# Fitting antibody loops to the helices of Rpo4

This site on Rpo4, an RNA polymerase subunit from a Thermoprotei archaeon, posed a problem of mixed chemistry. Its helices put aliphatic and aromatic side chains beside arginines, lysines and amides, so a binder had to cover greasy surface without stranding polar groups.

Target: MSLKILEVKELTLPEVRKLLEERGKTGELNRMQRITLDYLSKFSKLDADHAVKLKEELIEKHGISMFAAVQIVNILPKTVEELRTILAKEGKVFTEEDLKAILDTISKYASSSAKEEEQQ

Starting antibody Fv: VH: QVQLVQSGAEVKKPGASVKVSCKASGYTFTDYNISWVRQAPGQGIEWMGWISINFDYTNYAQKVQGRVTMTTDRSTSTAYMDLRSLRSDDTAVYYCARGTELLPSPGGPGPDMDVWGQGTTVTVSS VL: DVVMTQSPLSLPVTLGQPASISCRSSQSDPILLALASDNWFQQRPGQSPRRLIYKASNRASGVPDRFSGSGSGTDFTLKISRVEAEDVGFYYCMQSLGPFATFGGGTKVEIK

Computed backbone of the complex, before any changes:
Amino acid sequence: MSLKILEVKELTLPEVRKLLEERGKTGELNRMQRITLDYLSKFSKLDADHAVKLKEELIEKHGISMFAAVQIVNILPKTVEELRTILAKEGKVFTEEDLKAILDTISKYASSSAKEEEQQ
Amino acid sequence: QVQLVQSGAEVKKPGASVKVSCKASGYTFTDYNISWVRQAPGQGIEWMGWISINFDYTNYAQKVQGRVTMTTDRSTSTAYMDLRSLRSDDTAVYYCARGTELLPSPGGPGPDMDVWGQGTTVTVSS
Amino acid sequence: DVVMTQSPLSLPVTLGQPASISCRSSQSDPILLALASDNWFQQRPGQSPRRLIYKASNRASGVPDRFSGSGSGTDFTLKISRVEAEDVGFYYCMQSLGPFATFGGGTKVEIK
Repeated sequence: MSLKILEVKELTLPEVRKLLEERGKTGELNRMQRITLDYLSKFSKLDADHAVKLKEELIEKHGISMFAAVQIVNILPKTVEELRTILAKEGKVFTEEDLKAILDTISKYASSSAKEEEQQ
Repeated sequence: QVQLVQSGAEVKKPGASVKVSCKASGYTFTDYNISWVRQAPGQGIEWMGWISINFDYTNYAQKVQGRVTMTTDRSTSTAYMDLRSLRSDDTAVYYCARGTELLPSPGGPGPDMDVWGQGTTVTVSS
Repeated sequence: DVVMTQSPLSLPVTLGQPASISCRSSQSDPILLALASDNWFQQRPGQSPRRLIYKASNRASGVPDRFSGSGSGTDFTLKISRVEAEDVGFYYCMQSLGPFATFGGGTKVEIK
């Protein structure tokens, strides 16, 4: 199955990982695909479905840009300090209350993903 | 003003190591990444790797994997590139460059190298 | 490994005339190209490189509007609408691919 570049530009690392893993089920990956999958496996912290939902909630509920939302999903920051680093280049000011709310949202999806992995 | 200032020129023998420093000023060091590239005399630019400072994530080019270590010292806002087991074909000008992406993702700028250091000449000769 | 093929290798131009440099990536997989970002750098004689264009068509801060970029993925182009004397030097394309970057071989621009 071939995927067009425009359709994947806003994907998180877990989503891209899923696409490459599915390609690997239908044929052997070439060297660049294997190297890329190694990168994705190292830095994909959620399953693809939870990654999509977290990305969407960060944008819609918390007013975070697409780029920063993708960074948050890929990194899964655990502290206010880590989250401030990711958001430092946003044009929006985030209060400490805002940042804690964002961390609560992240924690919700991180917990759900861990439960699903355990049940597999 | 945003600035990256690198250590001075080095002359080394094959088999030795070199450690190049890159001191950042004018911005919050941990909010960015640092890439390292090199340029052999009369040649093009070759990317060596990068480090995401706040998350201590590194990634190296295949050609130098196993011989290079990139580190930072947050207290001095300085990045380091340590290249070991030097060979004559490691002779180059080494540059550090700042970038904005913390973990490269689809649609992102990648290692985007928006500000560059002045370069450090490393000569490896027997 | 990704190979970036840059054309032409040498570009003598007349002042005030347009210039065009092209770059082709050997990577064709749309999944991998989704992790890609296409860039152009300028290196004037005796200077460090500087970024001109990022994400194929975005001009970096402080870059004159006579520089423009177009294309994406496997093929992208840098154009200079009217070459000035200060534009002499080397131009490099670069494709980032996830955490990796690959530069093209360079194009020497000089005034004829």

Binder residues are marked HC (heavy chain) or LC (light chain), with sequential numbering along each chain. All structures were predicted, and every effect came from comparing modelled interfaces rather than from measurement.

## 1. HC positions 103 and 107

Changing L to F at HC position 103 and G to L at HC position 107 greatly reduced predicted binding relative to the starting design. In CDR-H3, HC F103 kept target F43, N74 and I75 but lost L13 and a backbone hydrogen bond to Q71. HC L107 traded backbone pairing with target K9 for packing on V16 and L40. Either bulkier residue may have disturbed the loop.

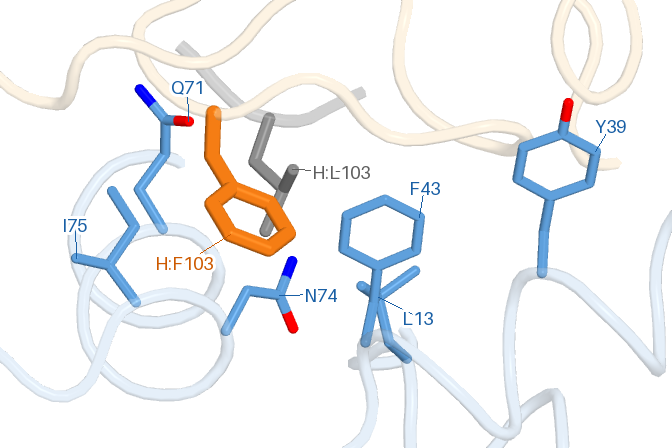
L to F at HC position 103 near target F43, Q71 and I75, with the old side chain gray, the new orange and the target blue. Each close-up shows one of several predicted models, with close polar atoms joined by dashes; the text follows the consensus of the predictions, so the two can differ.

## 2. LC position 34

With A to L at LC position 34, modelled binding was stronger than in the running best. This CDR-L1 residue moved from target V8 to L11, and the longer side chain probably buried more hydrophobic surface. The substitution was carried forward.

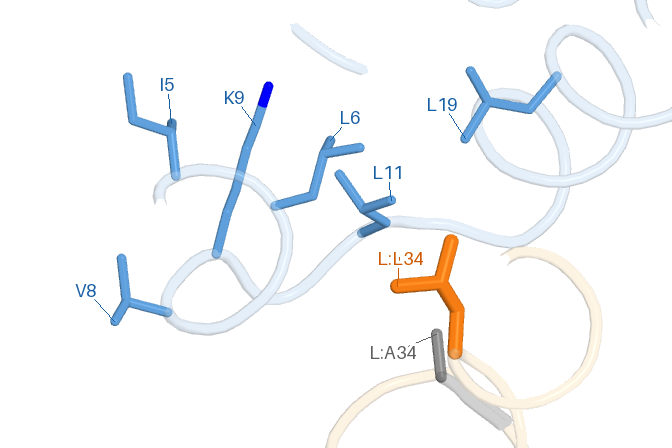
A to L at LC position 34, with target V8 and L11.

## 3. HC position 32 and LC position 32

Y to F at HC position 32 plus L to R at LC position 32 left a weaker predicted binder. HC F32 still lay against target K89. LC R32 retained target M32, Q33 and T36 and added a hydrogen bond to T36. The contacts did not explain the decline, though partly burying a charge can be costly.

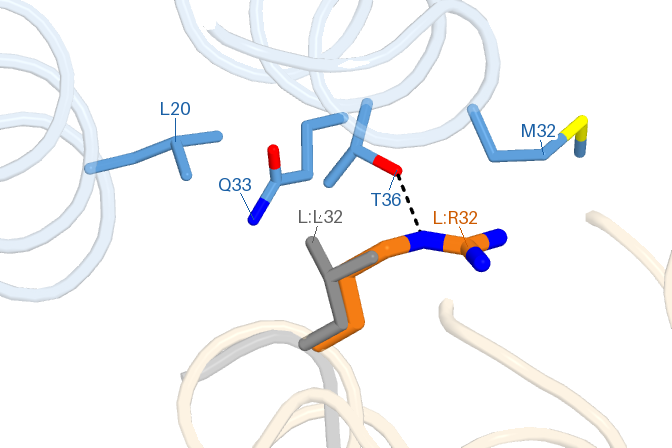
L to R at LC position 32, with target M32, Q33 and T36.

## 4. LC positions 34 and 97

For L to F at LC position 34 with L to R at LC position 97, the computed binding outlook was negative. LC F34 reached target L6 and L19 as well as L11. In CDR-L3, LC R97 found no stable partner where leucine had grazed target M32. Broader contact did not rescue the pair, and neither substitution was isolated.

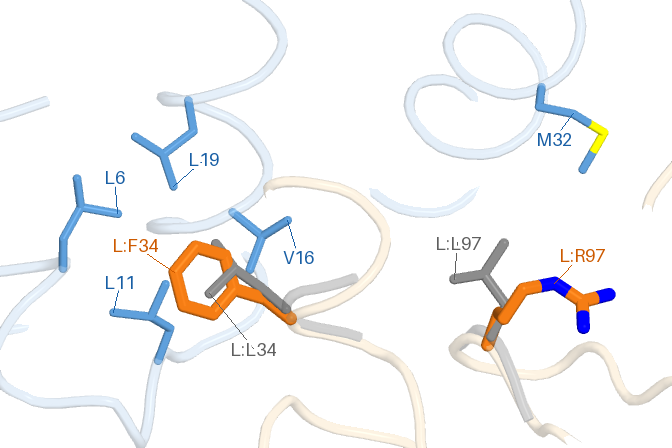
L to F at LC position 34 and L to R at LC position 97, with target L6, L11, L19 and M32.

## 5. LC position 29

Changing D to Y at LC position 29 sharply reduced predicted binding. The aspartate had formed a salt bridge with target R23 and a hydrogen bond with Q33, whereas tyrosine merely rested against Q33. A bulky neutral ring seemed ill suited to this polar spot.

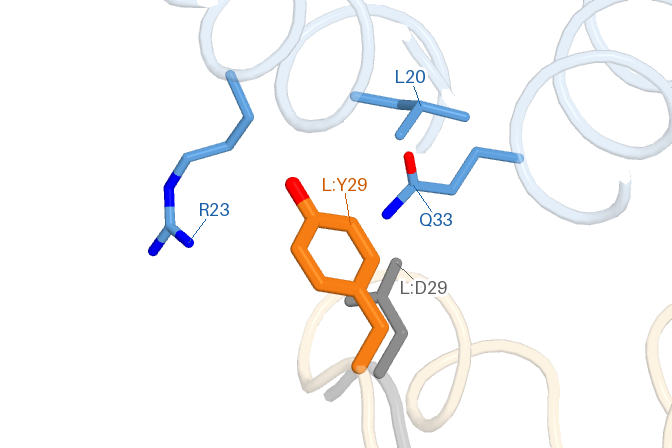
D to Y at LC position 29, with target R23 and Q33.

## 6. HC position 107 and LC position 31

With G to R at HC position 107 and I to F at LC position 31, modelled binding was weaker. HC R107 hydrogen-bonded to the backbone of target K9, and LC F31 kept isoleucine's partners L19, L20 and R23. However, HC L103 and S105 lost their hydrogen bonds to target Q71, suggesting a disturbed CDR-H3.

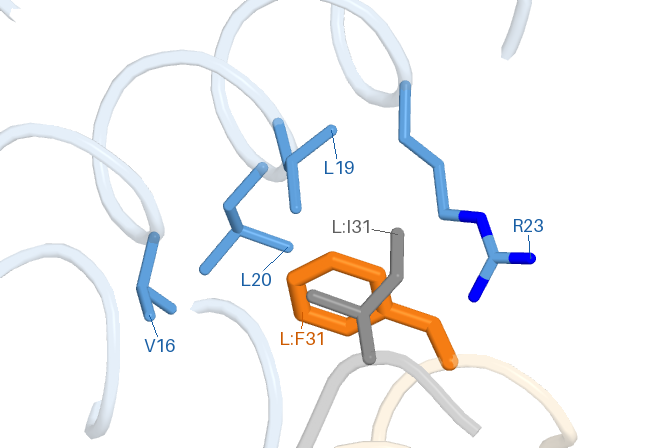
I to F at LC position 31, with target L19, L20 and R23.

## 7. HC position 55 and LC position 35

F to W at HC position 55 plus L to F at LC position 35 left predicted binding about equal. In CDR-H2, HC W55 kept target I75 and gained F43 but lost E82, T85 and I86, while HC N54 also released T85. LC F35 added target L13 to V16. Gains and losses may have cancelled, and the running best stood.

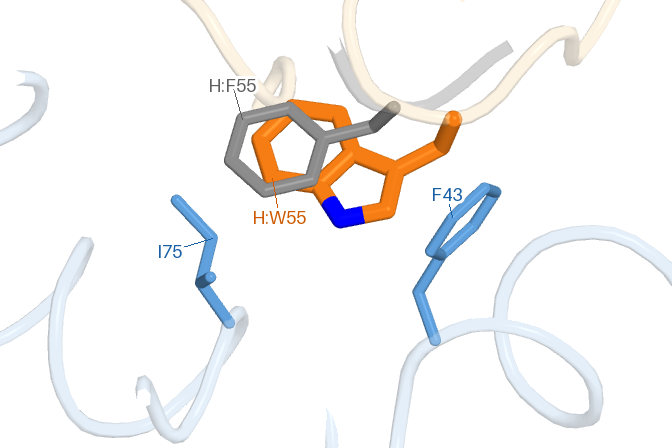
F to W at HC position 55, with target F43 and I75 and the old binder overlaid on the new pose.

## 8. LC positions 29 and 97

For D to G at LC position 29 with L to F at LC position 97, the computed binding outlook was neutral. Glycine gave up the bonds to target R23 and Q33, while LC F97 met T36 and LC S28 hydrogen-bonded to N30. The salt bridge thus appeared dispensable here, perhaps through compensation. Neither substitution was kept.

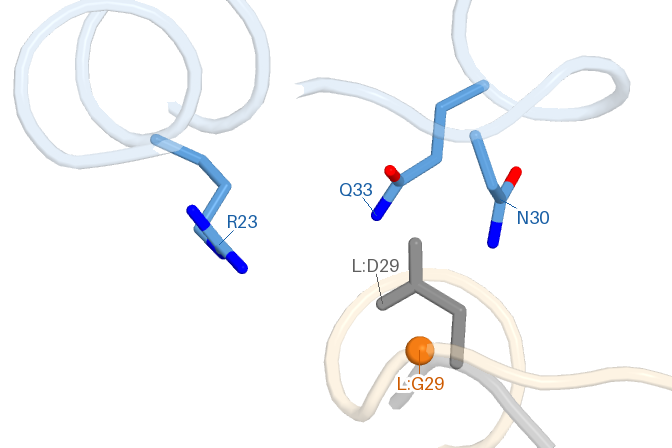
D to G at LC position 29, with target R23, N30 and Q33.

## 9. HC position 106 and LC position 35

Changing P to K at HC position 106 and L to F at LC position 35 greatly reduced predicted binding. No reliable pose emerged. HC P106 had sat against target L11 and V16, and LC L35 against V16. Since variant 7 tolerated LC F35, placing lysine by that greasy patch was the likelier problem.

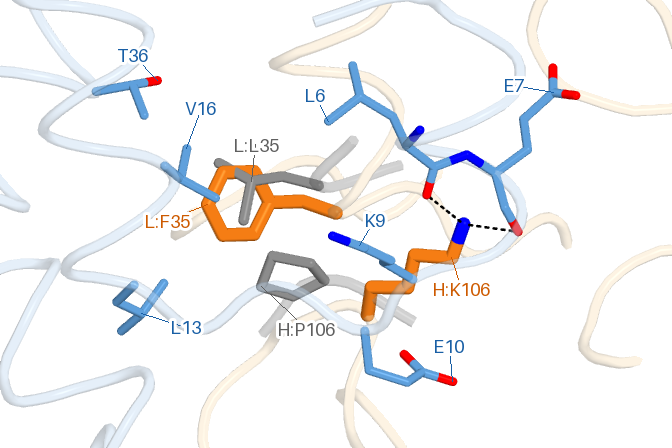
P to K at HC position 106 and L to F at LC position 35, with target K9, L13 and V16.

## 10. LC position 29

With D to H at LC position 29, modelled binding was weaker. Histidine only brushed target L20 and Q33. Like tyrosine, it apparently added bulk without replacing aspartate's polar bonds.

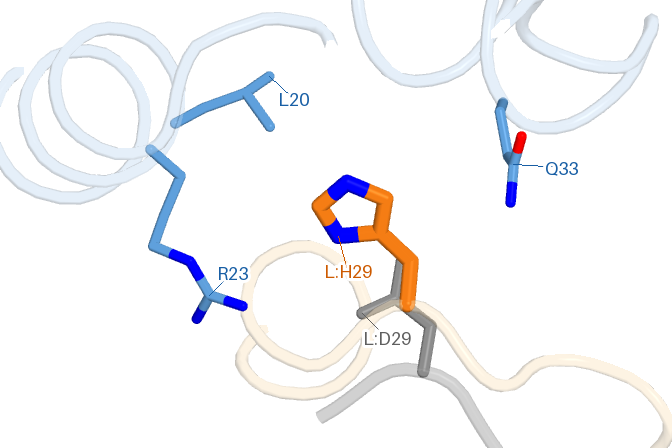
D to H at LC position 29, with target L20, R23 and Q33.

## 11. HC position 103 and LC position 29

L to F at HC position 103 plus D to Y at LC position 29 left a far weaker predicted binder. The pose was too uncertain to assign contacts. The original residues had engaged target Y39, F43 and Q71, among others, and R23 and Q33, respectively. LC Y29 had been very costly alone, so the phenylalanine's share remained unknown.

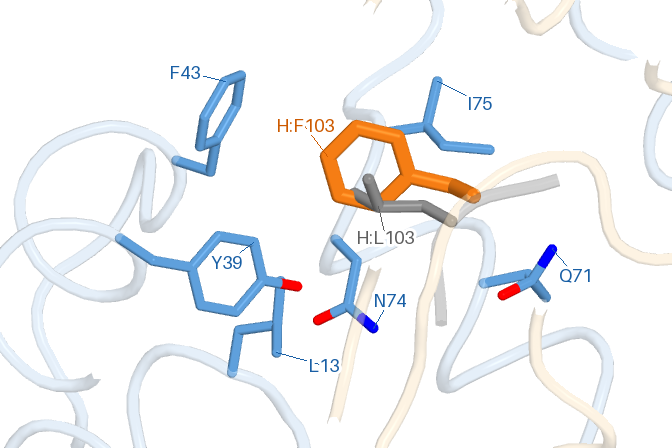
L to F at HC position 103, with target Y39, F43 and Q71.

## 12. LC position 99

For P to K at LC position 99, the computed binding outlook was strongly negative. Both residues lay against target Y39, so contacts offered no explanation. Proline's rigidity may have been shaping CDR-L3.

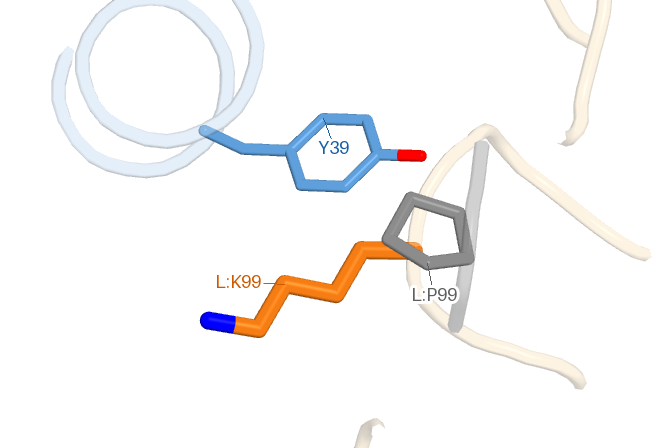
P to K at LC position 99, with target Y39.

## 13. LC position 35

Changing L to V at LC position 35 reduced predicted binding. Valine scarcely reached target V16, and neighbouring LC L34 lost target L11. This patch seemed to need at least leucine's reach.

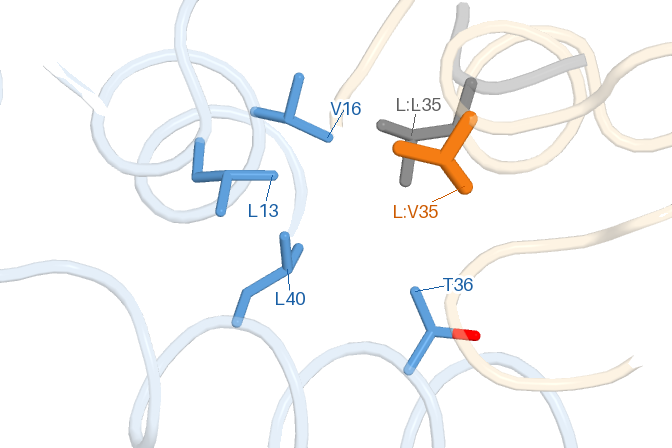
L to V at LC position 35, with target L13, V16 and L40.

## 14. HC position 104 and LC position 99

With P to R at both HC position 104 and LC position 99, modelled binding was far weaker. Both prolines had engaged target Y39, the HC one through its backbone, and the variant had no dependable pose. Given variant 12, a flexible cation at LC position 99 could have been enough.

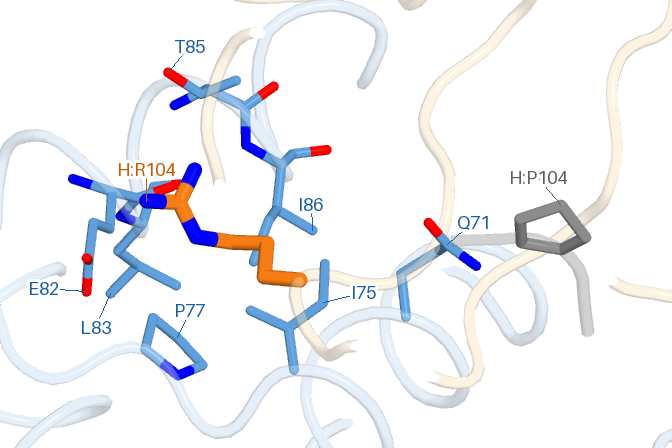
P to R at HC position 104, with target Q71, I75 and I86 and the variant overlaid on the earlier pose.

## 15. HC positions 104 and 106

P to L at both HC positions 104 and 106 left a stronger predicted binder. The pose shifted, and HC L106 met target F67 and V70, away from proline's partners L11 and V16. HC L104 lost the backbone bond to target Y39 and made no lasting contact. HC W50 gained target Y39 and HC F55 gained F43 and K45, while hydrogen bonds to T85 and K89 disappeared.

Removing the prolines plausibly let CDR-H3 settle into better hydrophobic packing, though neither substitution could be credited alone. Both were carried forward.

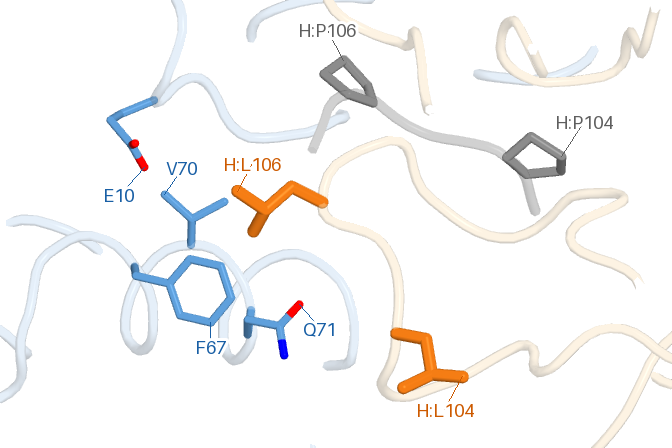
P to L at HC positions 104 and 106, with target F67, V70 and Q71 and the old binder overlaid on the new pose.

## 16. LC position 98

For G to I at LC position 98, the computed binding outlook was negative. Isoleucine pressed on target Y39, which glycine had only skimmed, but HC F55 lost target K45, HC L106 lost V70 and LC L35 lost L40. The added bulk may have levered other loops away.

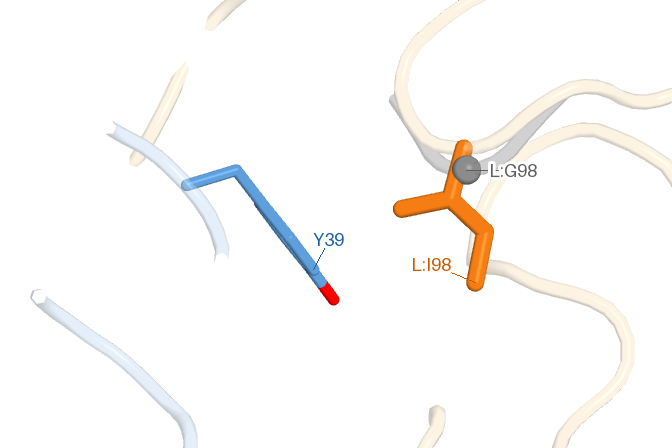
G to I at LC position 98, with target Y39.

## What the predictions favored on Rpo4

Variant 15 was the best overall, with a confidently modelled interface and far better predicted binding than the start. It carried A to L at LC position 34 and P to L at HC positions 104 and 106.

Final design: VH: QVQLVQSGAEVKKPGASVKVSCKASGYTFTDYNISWVRQAPGQGIEWMGWISINFDYTNYAQKVQGRVTMTTDRSTSTAYMDLRSLRSDDTAVYYCARGTELLLSLGGPGPDMDVWGQGTTVTVSS VL: DVVMTQSPLSLPVTLGQPASISCRSSQSDPILLLLASDNWFQQRPGQSPRRLIYKASNRASGVPDRFSGSGSGTDFTLKISRVEAEDVGFYYCMQSLGPFATFGGGTKVEIK

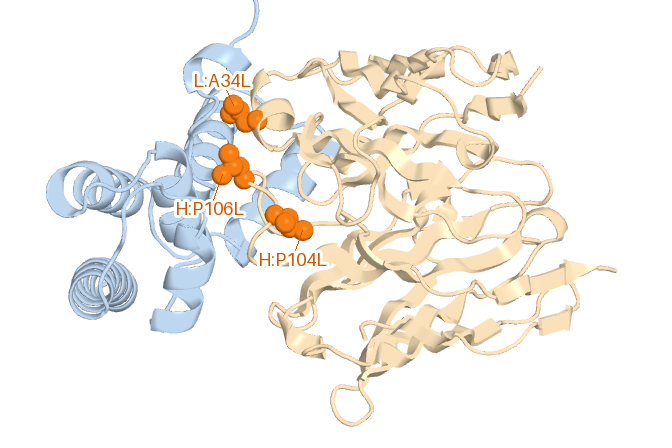
The final complex, with the target pale blue, the binder pale orange and the changed side chains as orange spheres.

The predictions favored a largely hydrophobic interface. Aromatic HC W50, F55 and Y57 gathered around target Y39 and F43. Leucines at HC positions 102, 103 and 106 covered target I75, I86, F67 and V70, while aliphatic LC I31, L34 and L35 covered V16, L19, L20 and L40. Acidic LC D1 and D29 paired with target R31 and R23.

They also favored keeping glycine at LC position 98 and proline at 99, and avoiding rings at LC position 29 or a shorter side chain at 35. Every variant that introduced lysine or arginine lost predicted affinity, although most carried another substitution too.